The target is a DUF7710 domain-containing protein from Bacteroidota, or possibly one domain of it. The site combines helix, strand and loop in the latter half of its chain.

Target sequence: MTEVWVFHGAGGRFTSGVFSTQAQAEVFINRYRLTGILTKYPVDSSAYDWAIQEKLFTPTKPAHYEAGFIQRFTTASQEHYHYDPDDLG

Starting antibody Fv: VH: EVKLVESGEGLVKPGGSLKLSCAASGFDVDDYYMSWVRQTPEKRLDWVAYIEDEFDVKYYADTVKGRFTISRDNARNTLYLQMSSLKSEDTAMYYCTRDLGFDYYDTPDVWGTGTTVTVSS VL: DIVMTQSQKFMSTSVGDRVSVTCKASQNVQSRVAWYQQKSGQSPKVVIYSAKTRYSGVPDRFTGSGSGTDFTLTISNVQSEDLAEYFCHQDHTNPITFGGGTKLEIK

The predicted pose of the binder on its target:
């Protein structure tokens, strides 16, 4: 398994589910009509390392190698989908 | 007042290069996702690239990947688009944009006045 | 990439009328649709986001509706200053995409 799907619900402090496929995640999301973001993550790779490997980020400053920067590093550039409940109009 | 002003317009031959600038005022460019969106002569709006707020991750449309580079200079509060290997289909009005915020980081809120890039023989 | 289709390129109307601009997504985009207004010689301005949330300062004669694949921007009591081109936009998934636009003309 080289990738997982991570669902972070709106208003949640922590991720509320990790799924092997987008379809499995959508079963959960649709069952409870959830609002949040479903993101595809590579397994065994940090967002920091992934972004460098994909040439989406290049460390150029000493601060970019510091633990505080690396541990907070996140990105919206991974494949992702926003979910919200159906709206009745 | 929040404001974006583009510059660097030009008429360029195919294969040429051009650098666009976007001066921001009223906010810090490293606090928002900043993007380039272009409008073709047919009025079609195409997203070109963005640079993320905190970590400077850069993302490009497939049609410009490898040819364009987005960057920002936080000290000058300025966004850039370095364009190279220009093609006729890159002819457009180029807007820099700031995101709407929060969960709408891919939704343009503030738009500049635009700068024209023309690529023709 | 998600294709946003605005099948009507032009619409003519009169002051006081009610008009609806439609937009169809190539796949389910939930309610992640925004509408932009672009007046001649100006940059686009957001009118509606999240399918039906009015941007600050937008008159309540502008309403957004729809979810999933079919979305509508409705302008009631059309005013002369509503002469513009209107674009839909999705941010359900990257990359973001725009509709082709609908030009509203006032007779």
């Amino acid at each position: 398994m080289t990738e997982v799907w991570v669902f972070h619900g709106a208003g949640g402090r922590f991720t509320s589910g990790v799924f092997s496929t987008q379809a499995q995640a959508e079963v959960f999301i649709n069952r409870y009509r959830l609002t949040g973001i479903l993101t595809k993550y590579p397994v065994d790779s940090s967002a920091y390392d992934w972004a460098i490997q994909e040439k989406l980020f290049t460390p150029t400053k000493p601060a970019h190698y510091e633990a505080g920067f690396i541990q907070r590093f996140t990105t919206a550039s991974q494949e992702h989908y926003h979910y919200d409940p159906d709206d009745l109009g | 007042e929040v404001k974006l002003v583009e510059s660097g317009e030009g008429l360029v031959k195919p294969g040429g290069s051009l650098k666009l600038s976007c001066a921001a005022s009223g906010f810090d460019v490293d606090d928002y996702y900043m993007s380039w969106v272009r409008q073709t002569p047919e009025k079609r709006l195409d997203w070109v690239a963005y640079i993320e707020d905190e970590f400077d991750v850069k993302y490009y449309a497939d049609t410009v990947k490898g040819r364009f580079t987005i960057s920002r200079d936080n000290a000058r509060n300025t966004l850039y688009l370095q364009m190279s290997s220009l093609k006729s289909e890159d002819t457009a009005m180029y807007y820099c944009t700031r995101d709407l915020g929060f969960d709408y980081y891919d939704t343009p809120d503030v738009w500049g006045t635009g700068t024209t890039v023309t690529v023709s023989s | 990439d998600i294709v946003m289709t605005q099948s009507q390129k032009f619409m003519s109307t009169s002051v006081g009328d009610r008009v609806s601009v439609t937009c169809k997504a190539s796949q389910n985009v939930q309610s992640r649709v925004a509408w932009y207004q672009q007046k001649s010689g100006q940059s686009p301005k957001v009118v509606i986001y999240s399918a039906k949330t009015r941007y600050s300062g937008v008159p309540d004669r502008f309403t957004g509706s729809g979810s999933g694949t079919d979305f509508t921007l409705t302008i009631s009591n059309v005013q002369s200053e509503d002469l513009a081109e209107y674009f839909c936009h999705q941010d359900h998934t990257n990359p973001i995409t725009f509709g082709g636009g609908t030009k509203l003309e006032i007779k």

All structures and binding effects here come from prediction, not from laboratory tests. Numbering is sequential along each chain; binder residues carry VH or VL, and unprefixed residues are the target's.

Initially, VH CDR-H2 faces Leu56 and the stretch from Phe69 to Ser77, while VL CDR-L1 and CDR-L3 meet the strand from His80 to Tyr83. Each step edits the template, the best design so far.

Q: Could VH K58Q with VL N94S cost the binder some of its grip?

A: Yes, the predicted grip loosens. VH Gln58 keeps its backbone hydrogen bond to Leu56. In CDR-L3, VL Asn94 bonds to the Gln78 backbone and rests against His80, whereas serine only grazes His80. The shorter side chain may lack the reach.

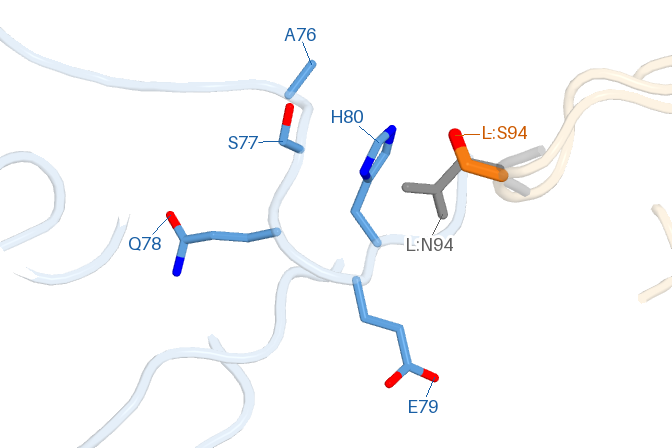
VL N94S near Gln78 and His80, with the old side chain gray, the new one orange and target residues blue. Only one of the repeated predictions is pictured each time, with dashes for its possible hydrogen bonds; the text counts only contacts that most of the models share.

Q: What do VH D99G and VL K52R do to affinity?

A: They raise predicted affinity, and this design becomes the template. The contacts don't explain why. VH position 99, in CDR-H3, has no lasting contact before or after, and VL Arg52, in CDR-L2, loses lysine's faint touch on Asp87.

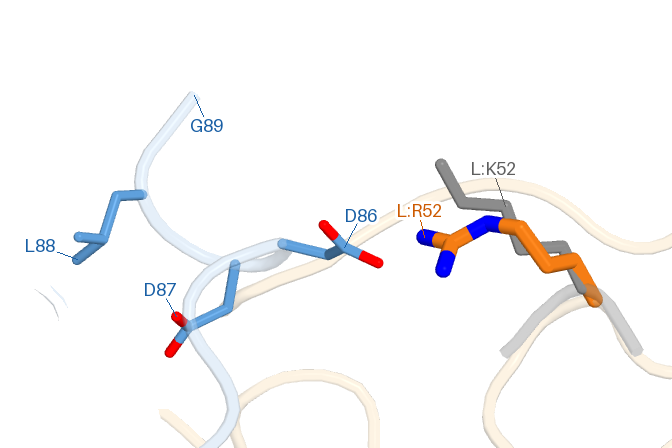
VL K52R near Asp86 and Asp87.

Q: Should we worry about VH Y105R with VL R32Y?

A: Yes, binding is predicted to worsen. VH Tyr105, in CDR-H3, lies against Ala76 and His82 and hydrogen-bonds to His80 and His82; arginine only brushes His82. VL Tyr32 adds contacts with Tyr83 and Asp84, but these apparently cannot make up for the lost ring and hydroxyl.

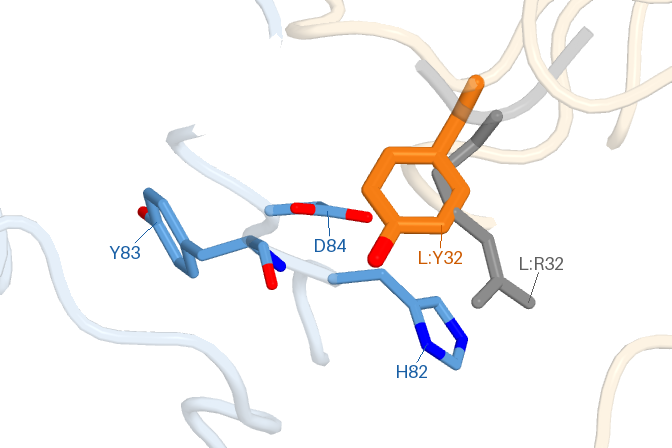
VL R32Y beside His82, Tyr83 and Asp84.

Q: Could VH Y50W and VH Y105G loosen the hold?

A: Yes, the modelled hold weakens. VH Trp50 covers Ala76 and Ser77 but drops tyrosine's hydrogen bond to Ser77, and VH Glu52 loses its bonds there too. VH Gly105 has no side chain to engage the histidines. VL Arg32 gains a salt bridge to Asp84, evidently not enough to compensate.

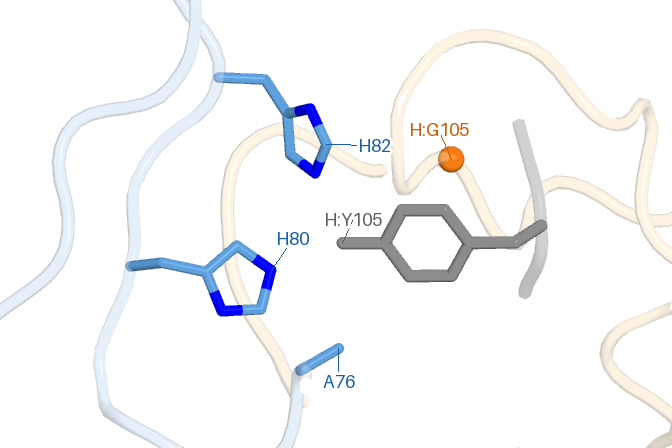
VH Y105G near Ala76, His80 and His82.

Q: A basic question: how do VH Y33G and VH Y105F affect affinity?

A: They sharply reduce predicted affinity. VH Gly33, in CDR-H1, gives up the ring that covers Ala76. VH Phe105, without a hydroxyl for the histidines, keeps no stable contact. VH Asp103 and VH Tyr104 pick up His82 and Ala76, suggesting that CDR-H3 sits differently.

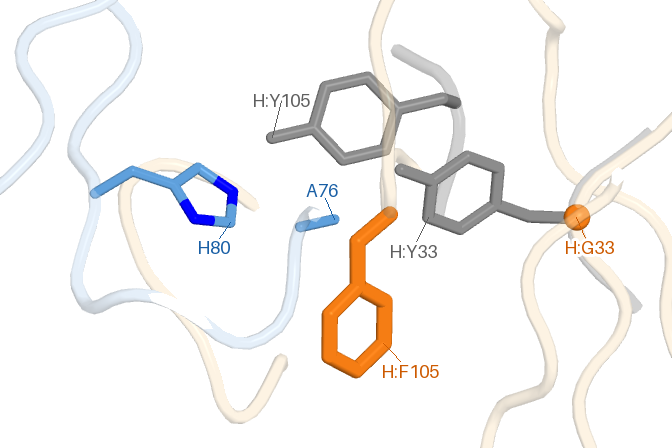
VH Y105F and Y33G near Ala76 and His80, with the old binder laid onto the new pose.

Q: Might VH Y50F, D103T and Y105W, with VL R32Y, wreck binding?

A: Yes, predicted binding is far worse, and no reliable pose emerges. The edits remove the hydroxyls that bond to Ser77 and the histidines, and change two other neighbours of His82. Keeping aromatic rings seems insufficient, though no single edit can be blamed.

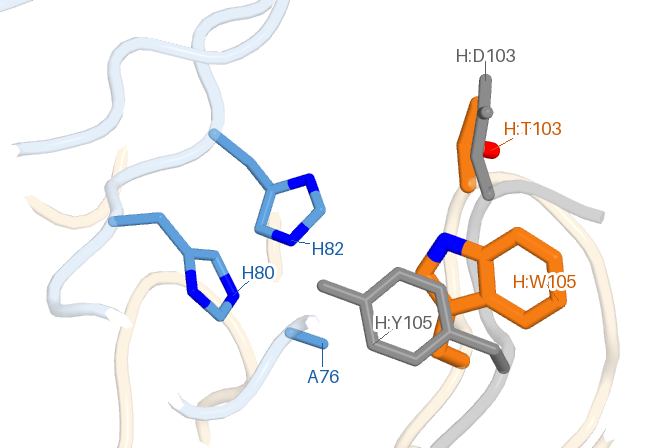
VH Y105W and D103T near Ala76, His80 and His82.

Q: Could VH V29I, F55G and D103S, with VL Q30Y, cost some grip?

A: Yes, the computed grip slackens. VH Gly55 abandons the patch formed by Phe69, Arg72 and Phe73, and hydrogen bonds to Ser77 disappear. VL Tyr30 reaches out to Glu26 and Asn30, yet the design still falls behind. Contacts at VH positions 29 and 103 stay absent or faint.

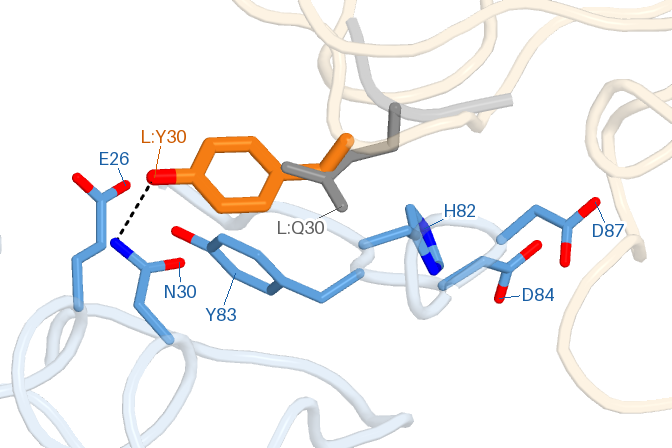
VL Q30Y among Glu26, Asn30, Tyr83 and Asp84.

Q: What happens to affinity with VH E52H and VL R32T?

A: Predicted affinity plunges, leaving the binder's placement uncertain. VH Glu52 hydrogen-bonds to Thr75, Ser77 and the backbone of Ala76 and Ser77, a network that a histidine ring probably cannot reproduce. Threonine may also be too short to replace VL Arg32 against His82.

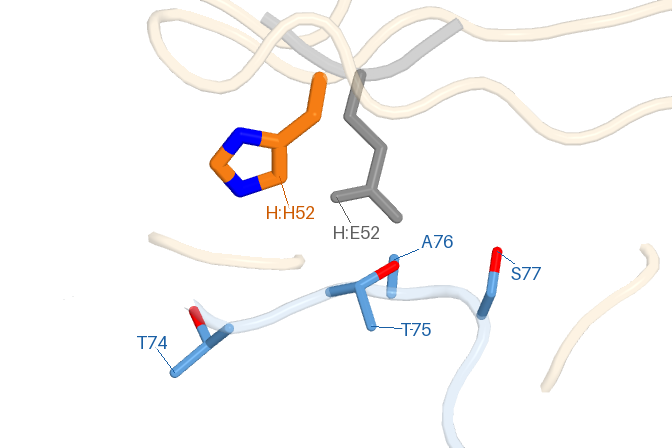
VH E52H near Thr75, Ala76 and Ser77.

Q: Are VH F55P and Y105L, with VL S31E and R52Y, cause for concern?

A: Yes, binding is expected to be much weaker, and the pose is unresolved. The rings that meet Phe73 and His82 are both gone. The VL edits also make the surface near Asp84 and Asp87 more negative, which could repel them.

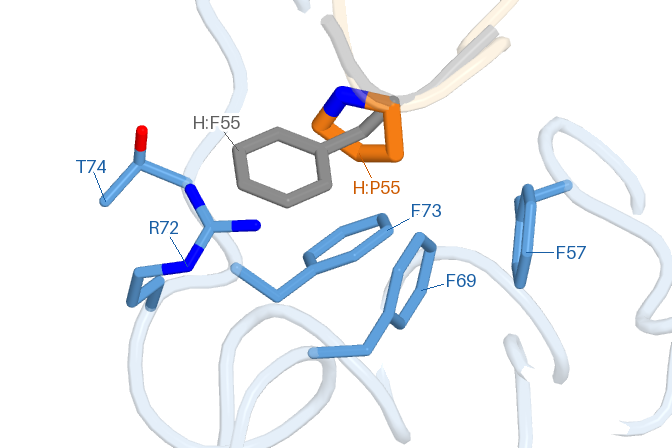
VH F55P near Phe69, Arg72 and Phe73, with the variant laid onto the earlier design's pose.

Q: Could VH Y33D and F55L, with VL R32T and T93Y, weaken the grip?

A: Yes, the predicted loss is large, again without a trustworthy pose. The edits replace residues touching Ala76, the Phe73 patch, His82 and Tyr81, respectively. A charge beside Ala76's methyl group is one plausible problem among several.

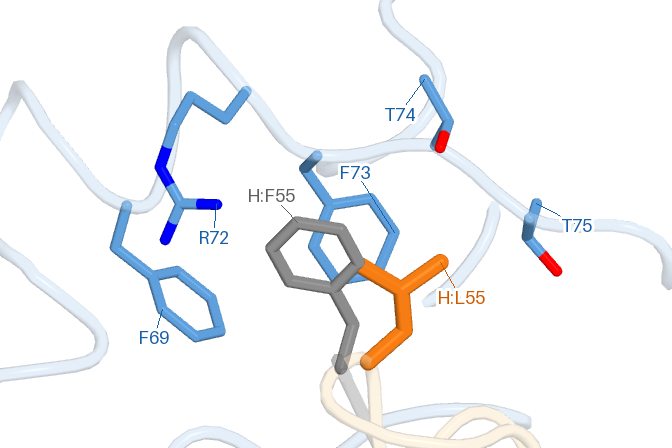
VH F55L near Phe69, Arg72 and Phe73, with the variant laid onto the earlier design's pose.

Q: What do VH D56E and F102K do to affinity?

A: They increase predicted affinity, and both enter the template. The longer VH Glu56, in CDR-H2, adds light touches on Lys61 and His64, while VH position 102 makes no regular contact either way. Framework VL Ser67 gains a hydrogen bond to Asp86. Attraction to Lys61 may help, but the contacts explain little.

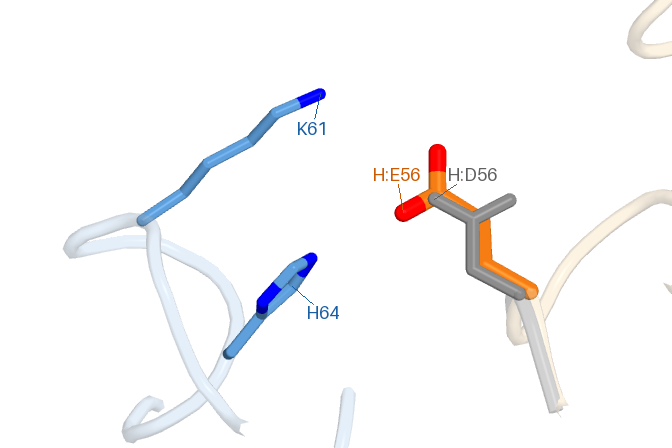
VH D56E near Lys61 and His64.

Q: Should VH Y50S with VH E54Q worry us?

A: Yes, modelled binding deteriorates badly. VH Ser50 keeps a hydroxyl but no longer reaches Ser77 or the Ala76 backbone. Neutral VH Gln54 forfeits the salt bridge to Arg72. Either loss could account for the drop.

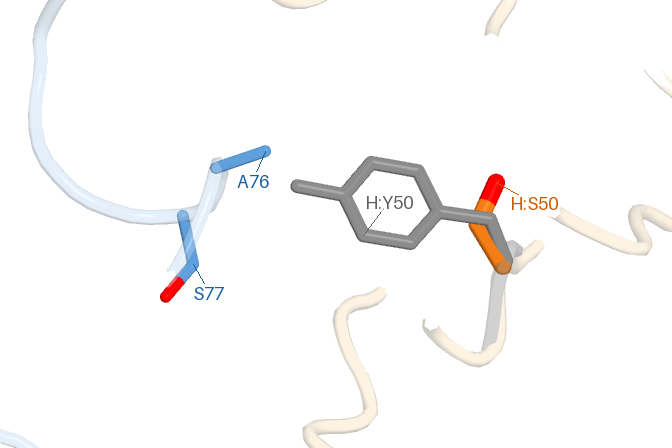
VH Y50S near Ala76 and Ser77.

Q: Could VH Y33F and Y59T, with VL Q30S and T93S, cost any grip?

A: No, the predicted grip tightens, giving a new template. VH Phe33 covers Ala76 without needing a hydroxyl. VH Thr59 now hydrogen-bonds to Ser77, as VH Tyr50 and VH Glu52 let go of it. VL Ser30 retains Tyr83 and the bond to Asp84's backbone, while VL Ser93 keeps Tyr81 but loses its bond to His80's backbone. VH Tyr104 gains a bond to Asp84. The edits share the credit.

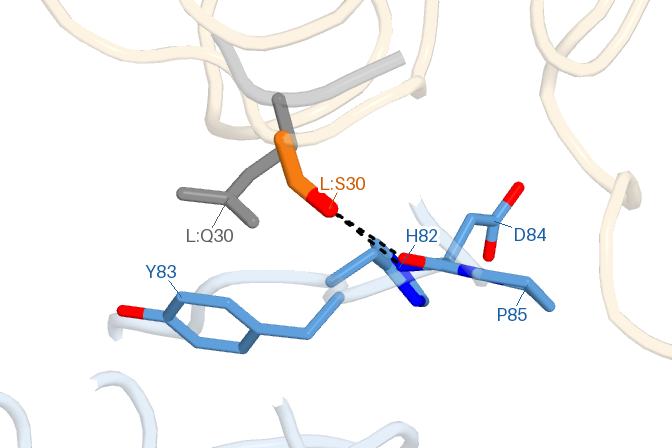
VL Q30S beside Tyr83 and Asp84.

Q: How does affinity respond to VH F55T with VL Y55Q?

A: Predicted affinity falls. VH Thr55 retains Phe73 but loses Phe69 and Arg72. VL position 55 stays clear of the target, though nearby VL Arg52 trades a bond to Asp86's backbone for a salt bridge with Asp87, and VL Ser67 loses its bond to Asp87.

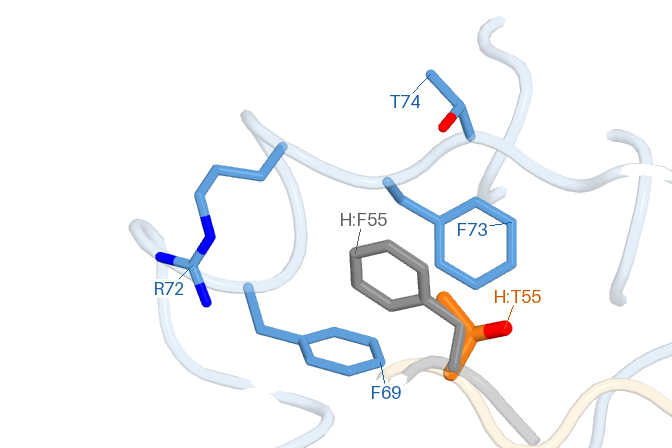
VH F55T facing Phe69, Arg72 and Phe73.

Q: Should we be uneasy about VH F55T with VH D106N?

A: No, predicted binding is about the same, and the template stays. Threonine again touches only Phe73, while VH Asn106 has no settled contact. So the ring at VH position 55 can be spared in some settings, and the previous drop cannot be pinned on its removal alone.

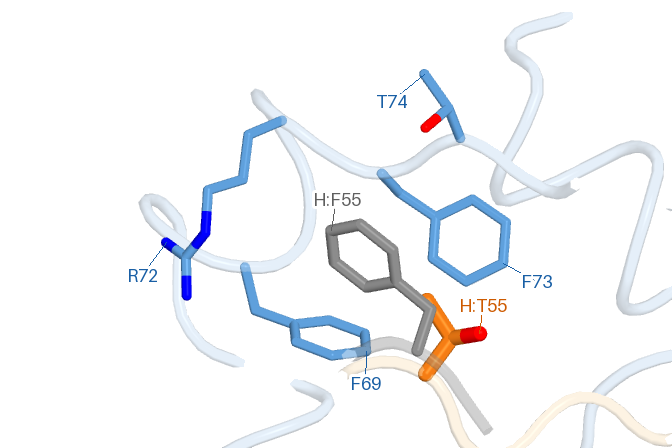
VH F55T near Phe69, Arg72 and Phe73.

Q: Could VH F55G and Y105R, with VL S30Y and R52K, loosen the hold?

A: Yes, the computed hold is far weaker. VH Gly55 only skims its patch, and VH Arg105 loses Ala76 and both histidines. VL Tyr30 reaches Asn30 but drops the bond to Asp84. VL Lys52 forms a salt bridge with Asp87 but lacks arginine's bonds to the Pro85 and Asp86 backbone. New salt bridges, including VH Glu56 to Lys61, apparently cannot offset so much.

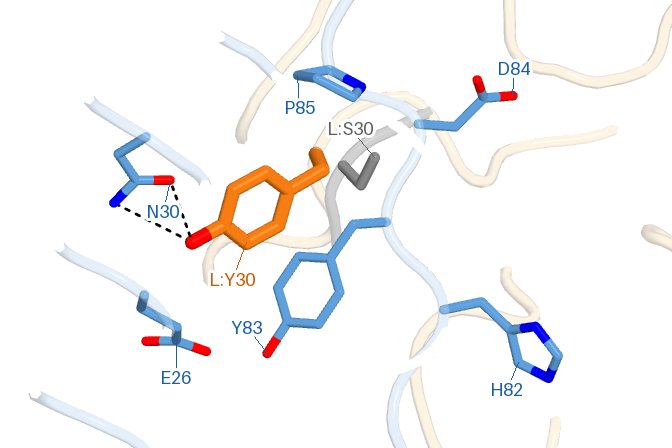
VL S30Y among Asn30, Tyr83 and Asp84.

Q: What do VH Y50L and F55Y do to affinity?

A: They greatly lower predicted affinity. VH Tyr55 keeps the whole patch and adds hydrogen bonds to Arg72, whereas VH Leu50 loses Ala76. That makes the leucine the likelier cause, although the edits are not tested apart.

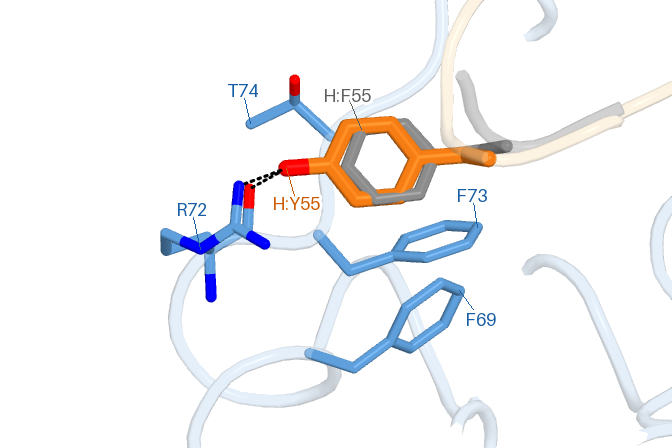
VH F55Y against Phe69, Arg72 and Phe73.

Q: Might VL S30L and S50L spoil binding?

A: Yes, binding is predicted to suffer heavily. VL Leu30 still meets Tyr83, but both serines' hydrogen bonds to Asp84 vanish, as does that of VH Tyr104. Hydrophobic side chains probably leave this acidic residue short of polar partners.

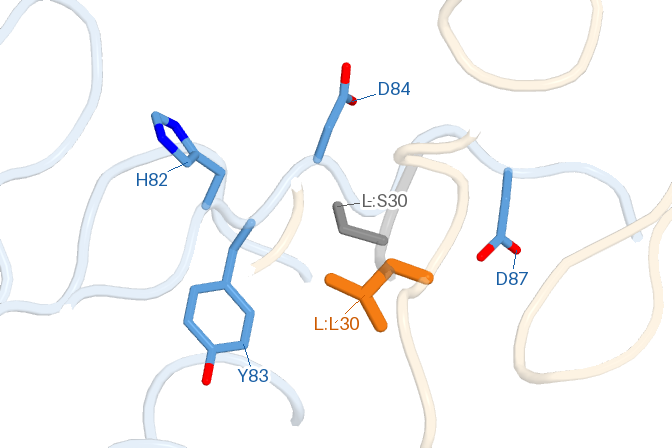
VL S30L beside Tyr83 and Asp84.

The best design carries VH Y33F, D56E, Y59T, D99G and F102K, with VL Q30S, K52R and T93S. It is predicted to bind far better than the start, with a confidently modelled interface.

Final sequence: VH: EVKLVESGEGLVKPGGSLKLSCAASGFDVDDYFMSWVRQTPEKRLDWVAYIEDEFEVKTYADTVKGRFTISRDNARNTLYLQMSSLKSEDTAMYYCTRGLGKDYYDTPDVWGTGTTVTVSS VL: DIVMTQSQKFMSTSVGDRVSVTCKASQNVSSRVAWYQQKSGQSPKVVIYSARTRYSGVPDRFTGSGSGTDFTLTISNVQSEDLAEYFCHQDHSNPITFGGGTKLEIK

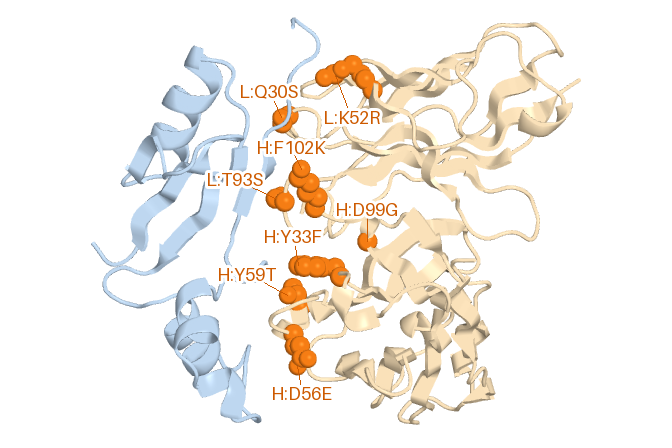
The final complex, with the target pale blue, the binder pale orange and side chains that differ from the start as orange spheres.

What does this target want? Around Ala76, the predictions favor an aromatic ring at VH position 33 and tyrosines at VH positions 50 and 105, the latter also bonding to His80 and His82. Every design replacing either tyrosine fares worse, though always alongside other edits.

In CDR-H2, they favor VH Glu52 for Thr75 and the Ala76 backbone, VH Glu54 for Arg72, and VH Thr59 for Ser77. VH Phe55 and VH Val57 supply hydrophobic cover around Phe73, although threonine can be tolerated at VH position 55.

Along the strand, the best model keeps VL His92 paired with the His82 backbone. The acidic loop from Asp84 to Asp87 appears to want hydrogen-bond donors and positive charge: serines at VL positions 30, 31, 50 and 67, arginines at VL positions 32 and 52, and VH Tyr104. The predictions argue against bulky hydrophobic or acidic residues facing that loop, and against stripping rings away from Ala76, even when new contacts appear elsewhere.